The target is the bacterial regulatory protein RecX, or possibly one domain of it. The site is a mostly helical surface that mixes aromatic and aliphatic side chains with polar and charged ones.

Target sequence: MGVFQNYRINEVDNKANPKQFILRILSKNYKTESEIRSILYKKFGLSDNEISKIIDEIKSMGLINDEYFTKSFIDSRINKGYGSRYIKSRLKRKGIEIQDKIDPNIDKVVEIVKRRYNREIESNDTTQKKKTISKIYNFLAYRGFTISEIKDIMRKL

Starting design, a 66-residue minibinder: MDDSDKDYEQFQELNSKMAKVFLPDSNSKELKKTLKEFKKLPKGLSENQKPIYKKFIKKARKKAKK

Backbone model:
């Protein structure tokens, strides 16, 4: 008795209508189909058939468009100077696996690196130059560029 | 501002507004305001976004008649 009572929340809003619960989440943040399926399973314990029915209804409302989300997310992150490994990793966390090649915006990344490390790049000190190269390499690796891409970026500095 | 950043942010905001229209407590002033905002397609929508908006408007009009 008591343990199951602790998991109850407002039955009108949450338990009695899983679709309304999802609509409230979507009113605040976009969620992928995979994320919504996980929420419905974990929160309401719905069967695969029940979940798929709700997903189809939400799709019919135009509230799930993972293809467009993925394209616009990729384009946004490319133009912010991120690499393919970062973008694929973030999409994988959202349940989206992409196999297509993602081409980075090398000129944008060079611009970002020059703006961030301007003084250090202009140094004549050999020891400082080695430290700066290492900092830039680590920064680019964090942004999800491959070794080959990092070498290309470094050559344009 | 980059156009791809605008498209991504607009998609996020529009999706949130669309979801609010379908909530049970949206059948009044907020629904009419939202439909008025979508009478014309928002400026700067990509060709991929336009069908999503048109589908939303159709569904919202159907709800408003109830």
């Amino acid at each position: 008795m008591g343990v199951f009572q602790n998991y109850r929340i407002n039955e009108v809003d949450n338990k009695a209508n899983p679709k309304q619960f999802i609509l409230r989440i979507l009113s605040k943040n976009y969620k992928t189909e995979s994320e919504i399926r996980s929420i419905l399973y974990k929160k309401f314990g719905l069967s695969d058939n029940e979940i798929s029915k709700i997903i189809d209804e939400i799709k019919s409302m135009g509230l799930i468009n993972d293809e467009y989300f993925t394209k616009s997310f990729i384009d946004s992150r490319i133009n912010k100077g991120y690499g393919s490994r970062y973008i694929k990793s973030r999409l994988k966390r959202k349940g989206i696996e992409i196999q297509d090649k993602i081409d980075p915006n090398i000129d944008k990344v060079v611009e970002i690196v020059k703006r961030r490390y301007n003084r250090e790049i202009e140094s004549n000190d050999t020891t400082q130059k080695k430290k700066t190269i290492s900092k830039i390499y680590n920064f680019l690796a964090y942004r999800g560029f491959t070794i080959s891409e990092i070498k290309d970026i470094m050559r344009k500095l | 501002m980059d156009d791809s950043d605008k498209d991504y942010e607009q998609f996020q905001e529009l999706n949130s507004k669309m979801a609010k229209v379908f909530l049970p407590d949206s059948n009044s002033k907020e629904l009419k305001k939202t439909l008025k905002e979508f009478k014309k397609l928002p400026k700067g929508l990509s060709e991929n976004q336009k069908p999503i908006y048109k589908k939303f408007i159709k569904k919202a009009r159907k709800k408003a008649k109830k």

The binder's first helix runs from target D75 and N79, past Y68, F69 and Y30, to S27, L63 and M61. The following loop meets target Q20, L23 and R24, and the start of the third helix lies by target Y68. All structures and binding outcomes here are computed, not measured.

Versus the starting design, the D7T, F11D, L23Y, K59A variant is probably the weaker binder. Binder F11 lies against target Y30, Y68 and F69. Aspartate hydrogen-bonds to target Y68 and S72 but leaves Y30 and F69, plausibly a poor trade on an aromatic patch. Binder Y23 hydrogen-bonds to target R24 but gives up target L23.

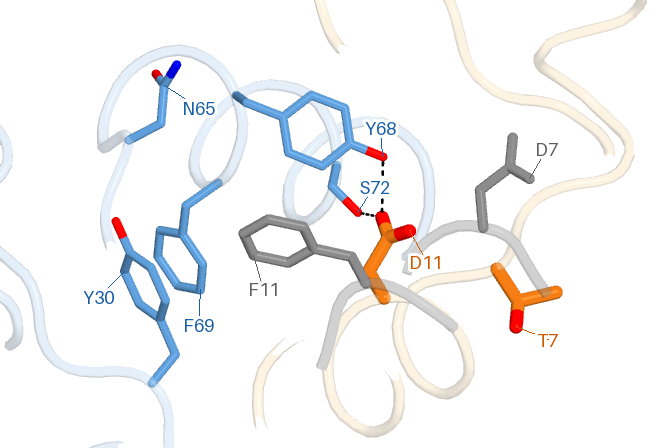
F11D and D7T near target Y30, Y68, F69 and S72, with old side chains gray, new ones orange and target residues blue. Here and below, any dashes link polar atoms that lie close in one sampled model; the text follows the consensus of the predictions, so the two can differ.

As a result of S16D and L23P, predicted affinity decreases sharply. The variant cannot be placed reliably, so its contacts are unknown. Binder S16 sits close enough to hydrogen-bond to the backbone of target S27, where a carboxylate may fit badly. Proline could also distort the binder's loop.

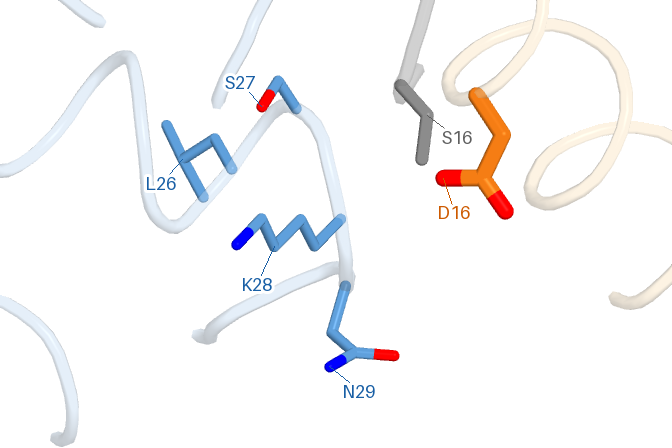
S16D, laid onto the earlier design's pose, near target L26, S27, K28 and N29.

Entry for D2S, S4P, N48E and Q49I; relative to the running best, predicted binding improves. Binder positions 2 and 4 give up their hydrogen bonds to target D75 and N79, but P4 rests against both and may steady the start of its helix. Binder E48 reaches target K71, and I49 keeps contact with target Y68 without glutamine's hydrogen bond. Those polar bonds seem dispensable, though no substitution can be credited alone. All four carry forward.

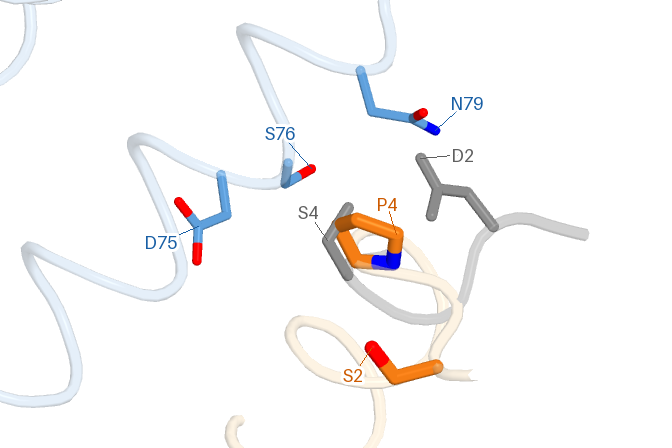
S4P and D2S beside target D75, S76 and N79.

Predicted binding verdict, P24K and I52V in the binder: worsened. Binder P24 touches target Q20, and I52 touches target G62 and N65. Neither replacement holds a contact, perhaps because lysine loosens the loop and valine is too short.

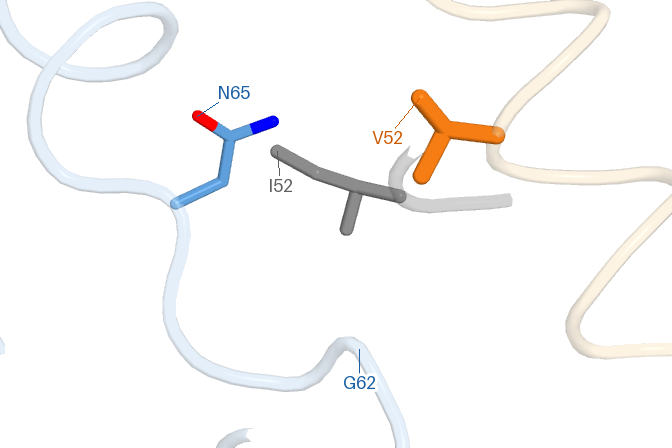
I52V beside target G62 and N65.

The short version for N15H, F22V, D25H and E48D: likely much worse binding. Binder H15 adds contacts with target L26 and L63, V22 still meets target L23 and M61, and D48 forms a salt bridge with target K71. However, binder A19 loses target L63, and I52 loses target G62 and N65. Valine may fill the phenylalanine's space poorly, but the contacts do not clearly explain so large a drop.

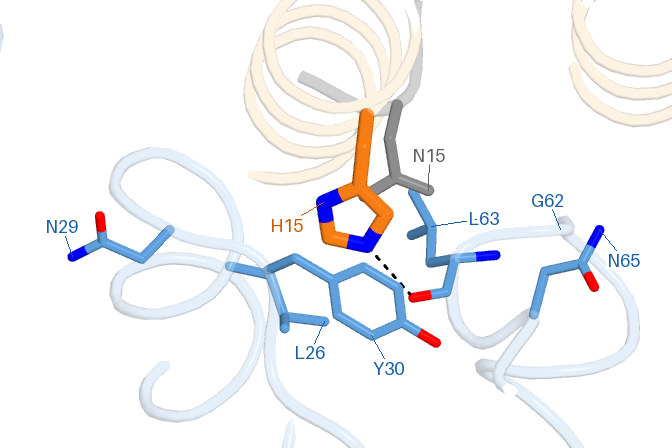
N15H among target L26, Y30, G62, L63 and N65.

Versus the running best, the D5N, N15Y, S46H, K55P variant is probably the weaker binder. Binder Y15 adds target L63 and a hydrogen bond to target N65, while N5 loses the hydrogen bond to target N79. Proline at 55 may disturb the binder's third helix, which would fit I49 coming away from target Y68.

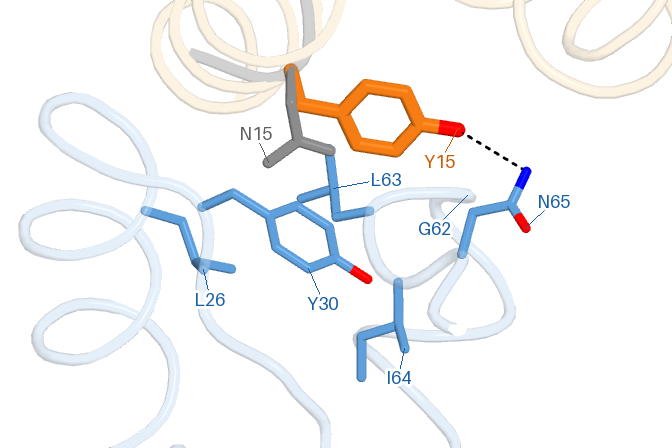
N15Y near target Y30, L63 and N65.

As a result of D7L, Y8T, A19M and F22Y, expected affinity falls steeply. No dependable arrangement of the complex emerges. Threonine probably cannot cover target F69, S72, F73 and S76 as binder Y8 does. Methionine adds bulk where binder A19 nestles among target L26, S27 and L63, and Y22 would bring a hydroxyl to nonpolar target L23 and M61.

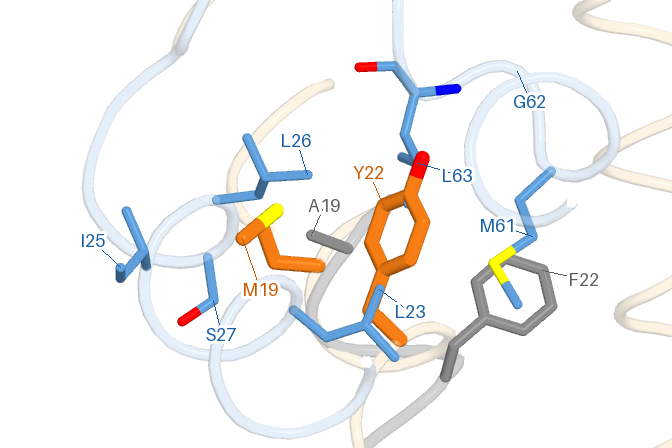
F22Y and A19M, laid onto the earlier design's pose, near target L23, L26, S27, M61 and L63.

Entry for D3I and F22W; relative to the running best, modelled binding deteriorates badly. Binder position 3 is marginal to the interface before and after. W22 still meets target L23 and M61, but binder P4, E48 and K59 lose contact with target N79, K71 and M61 respectively. The larger ring may nudge the whole binder out of place.

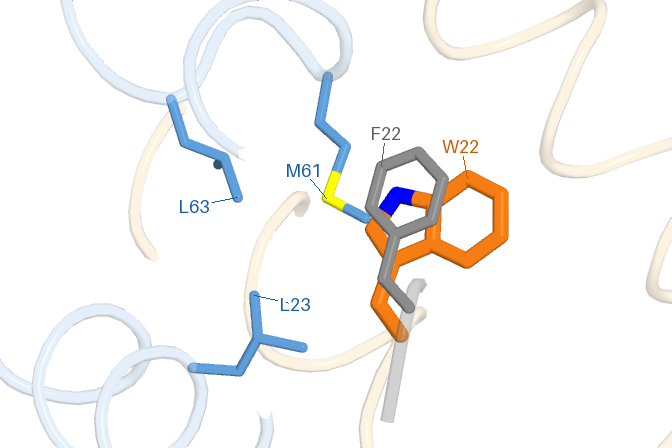
F22W against target L23, M61 and L63.

Predicted binding verdict, D7N and S16A in the binder: improved. Binder A16 stays against target S27 without serine's hydrogen bond, and alanine generally favors a helix. N7 removes a charge at the edge of the interface. Binder E48 gains a hydrogen bond to target Y68, though it also nears the like charge of target D75, and I52 shifts from target G62 and N65 onto Y68. The two substitutions are not tested apart, and both carry forward.

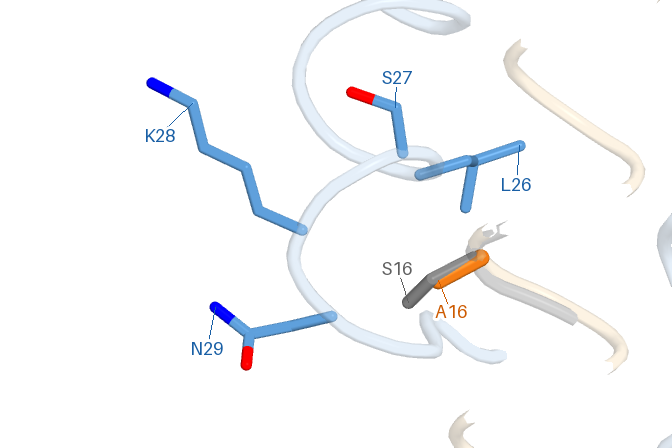
S16A beside target L26, S27, K28 and N29.

The short version for Y8W, M18H, F22S and I49N: likely far worse binding. The prediction settles on no trustworthy placement. Polar side chains replace the binder's nonpolar contacts with target L63 (from M18), L23 and M61 (from F22), and Y68 (from I49). Tryptophan may also be too broad for the space at binder position 8.

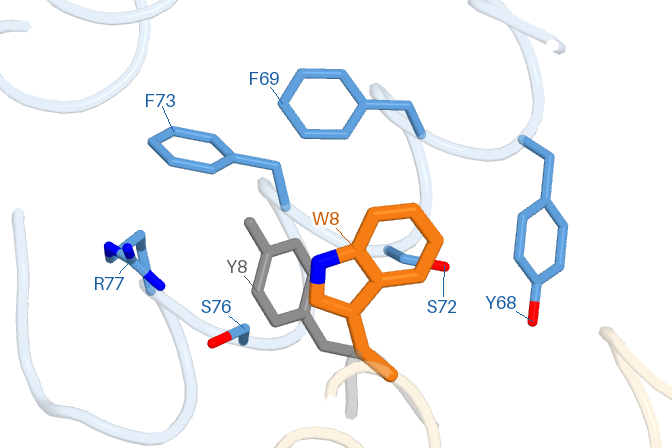
Y8W near target F69, S72, F73 and S76.

Versus the running best, the N15S, L23A variant is probably much the weaker binder. Binder S15 trades contact with target Y30 for a hydrogen bond to the backbone of target L63. Binder A23 only grazes target L23 and misses R24, both of which leucine covers. The smaller side chains seem to leave too much surface bare.

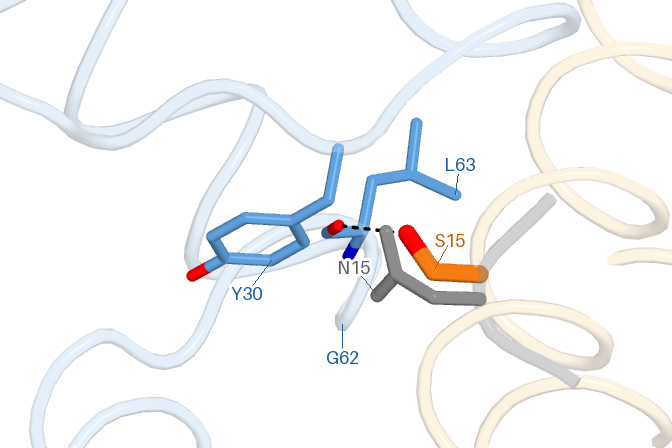
N15S near target Y30, G62 and L63.

As a result of Y8M and A19N, predicted affinity decreases greatly. Binder M8 keeps target F69, S72 and F73, but it loses S76 and has no ring to lay against the phenylalanines. Binder N19 has the same neighbors as alanine, yet puts a larger, polar group between target L26 and L63, which is probably costly.

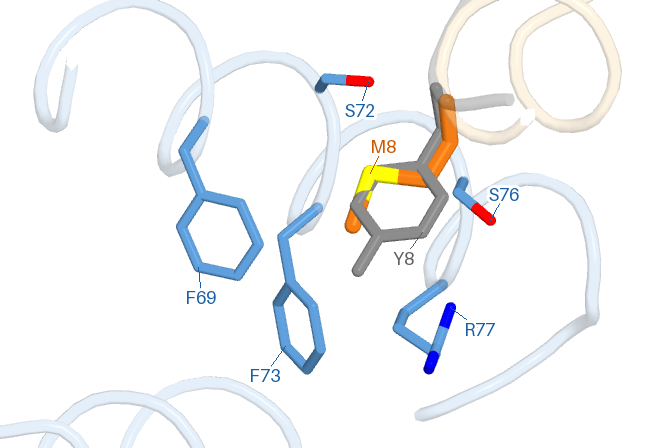
Y8M against target F69, S72, F73 and S76.

Entry for A19L and P24T; relative to the running best, computed binding deteriorates severely. Binder L19 adds target L23 to its neighbors, while binder F22 loses that residue and K20 loses target S27. Binder T24 lets go of target Q20. Leucine suits the nonpolar surroundings, so the difficulty at 19 may be size.

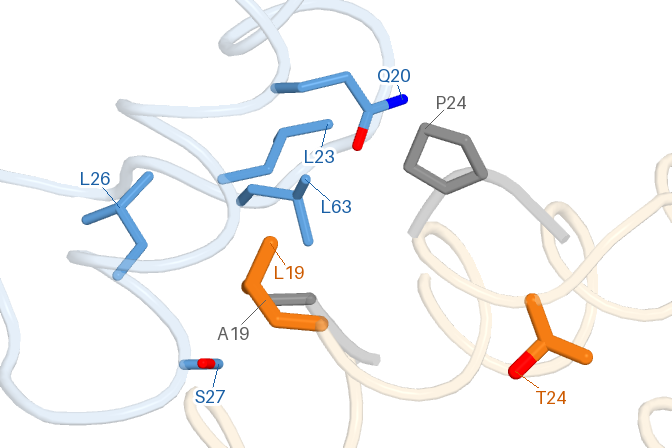
A19L and P24T near target Q20, L23, L26, S27 and L63.

Predicted binding verdict, P4S, F11E, L23M and P24L in the binder: worsened. Binder E11 hydrogen-bonds to target Y68 but abandons Y30, N65 and F69, much as aspartate left the aromatic patch. Binder M23 preserves leucine's contacts. Replacing the prolines removes contact with target D75 and N79 at one end and Q20 at the other.

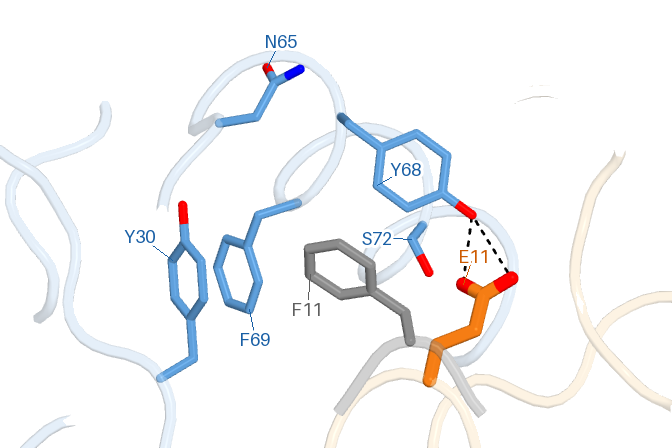
F11E near target Y30, N65, Y68 and F69.

The short version for D5N, A19D, F22W and E48D: likely much poorer binding. The binder finds no convincing position on the target. D19 would place a charge between target L26 and L63, and W22 repeats an enlargement already associated with a steep loss. N5 and D48 alter the binder's polar links near target N79 and K71.

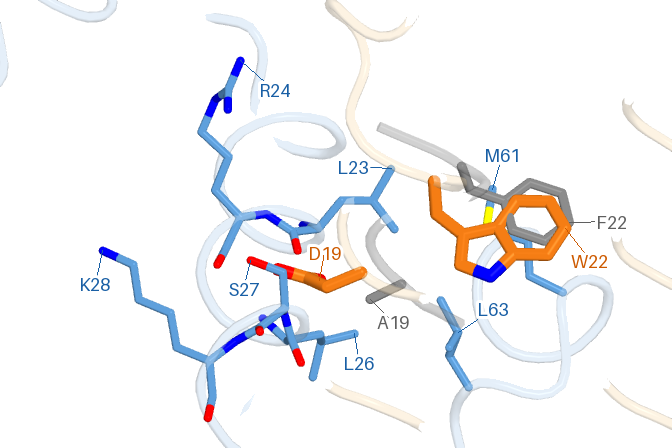
A19D and F22W, laid onto the earlier design's pose, near target L23, L26, S27, M61 and L63.

Versus the running best, the F11L, A16F, F56Y, K59R variant is probably a far weaker binder. Binder L11 retains only target Y68, suggesting that nonpolar character alone cannot replace the ring. Binder F16 extends to target K28 and N29 but may crowd the helix, as N15 and M18 lose target Y30 and L63. Binder Y56 moves from target G62 to M61, and R59 loses the hydrogen bond to the backbone of target S60.

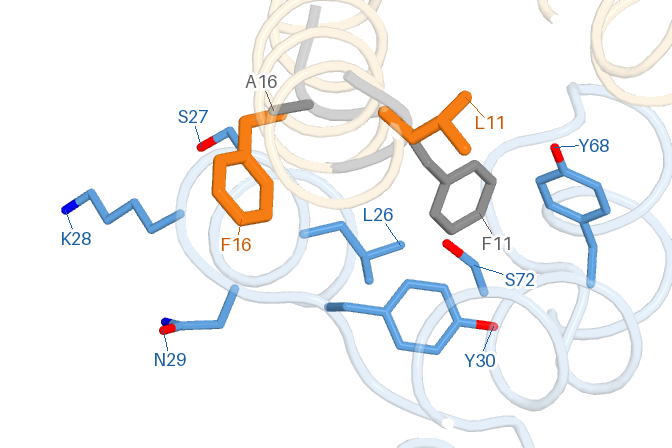
F11L and A16F near target S27, K28, N29, Y30 and Y68.

As a result of N15I and M18W, modelled affinity decreases. Binder I15 keeps target Y30 and adds L63, while W18 keeps target L63 and hydrogen-bonds to the backbone of target M61. The only contact lost is between binder K59 and target G62, so the contacts offer little explanation.

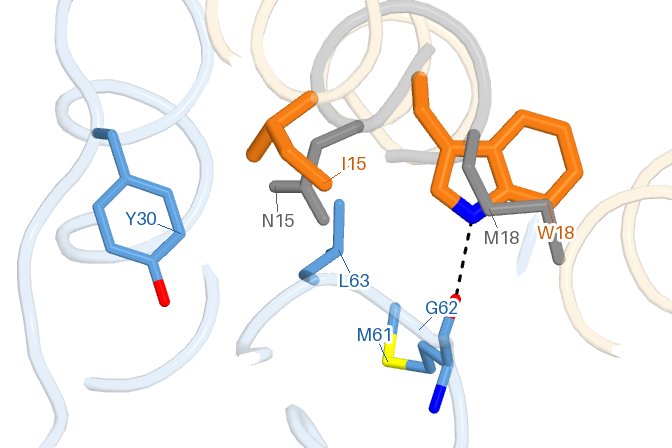
N15I and M18W near target Y30, M61, G62 and L63.

Entry for D5E, F22L, L23V and F56L; relative to the running best, predicted binding deteriorates markedly. The binder adopts a different pose, with E5 hydrogen-bonding to target Y68 instead of S76 and N79. Binder L22 and V23 hold no lasting contact, and L56 leaves target G62. Shrinking these nonpolar side chains together may remove what locates this end of the binder.

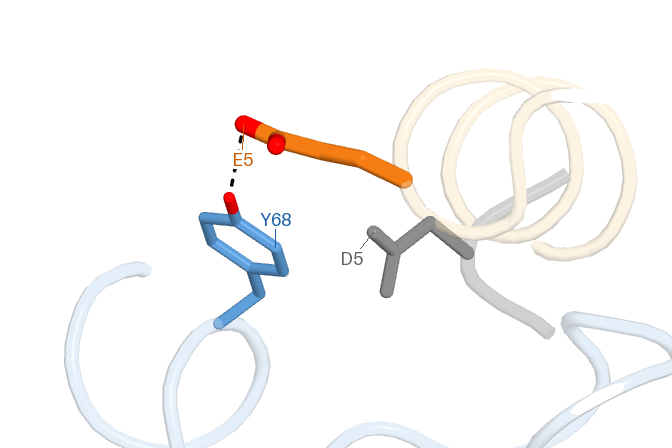
D5E and target Y68, with the old binder laid onto the new pose.

The best design overall carries D2S, S4P, D7N, S16A, N48E and Q49I. It is predicted to bind far better than the starting design, and its interface is modelled with confidence.

Final design: MSDPDKNYEQFQELNAKMAKVFLPDSNSKELKKTLKEFKKLPKGLSEEIKPIYKKFIKKARKKAKK

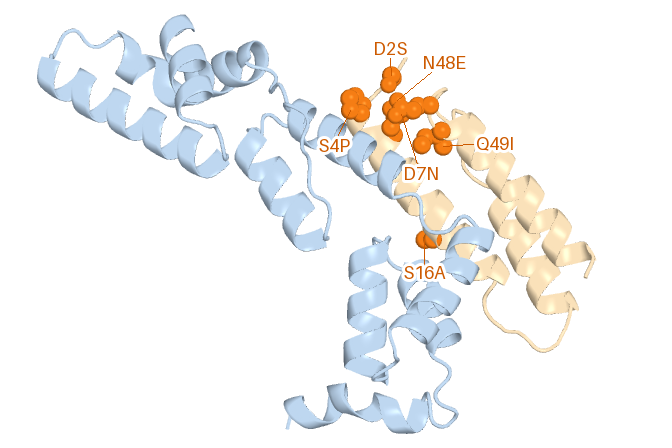
The whole final complex, target pale blue and binder pale orange, with side chains that differ from the start as orange spheres.

The predictions favor a first helix that fits the target's nonpolar patches closely, although every variant combines substitutions, so each preference is an inference. On the binder, Y8 covers target F69 and F73, F11 spans target Y30, Y68 and F69, and F22 meets target L23 and M61. These positions appear to need those particular rings, since neither smaller side chains nor, at 8 and 22, larger ones feature in any improvement. Binder positions 16 and 19 favor alanine where the helix passes target L26, S27 and L63.

Around that core, the predictions favor keeping binder N15 by target Y30, M18 on target L63, and L23 and P24 in the loop by target R24 and Q20. Binder P4 and D5 suit the polar end at target D75 to K80. Binder E48, I49 and I52 gather around target Y68, with E48 forming a salt bridge to target K71. They disfavor charge at binder 11, 16 or 19, bulk at 16 or 19, and giving up a close nonpolar fit for extra hydrogen bonds.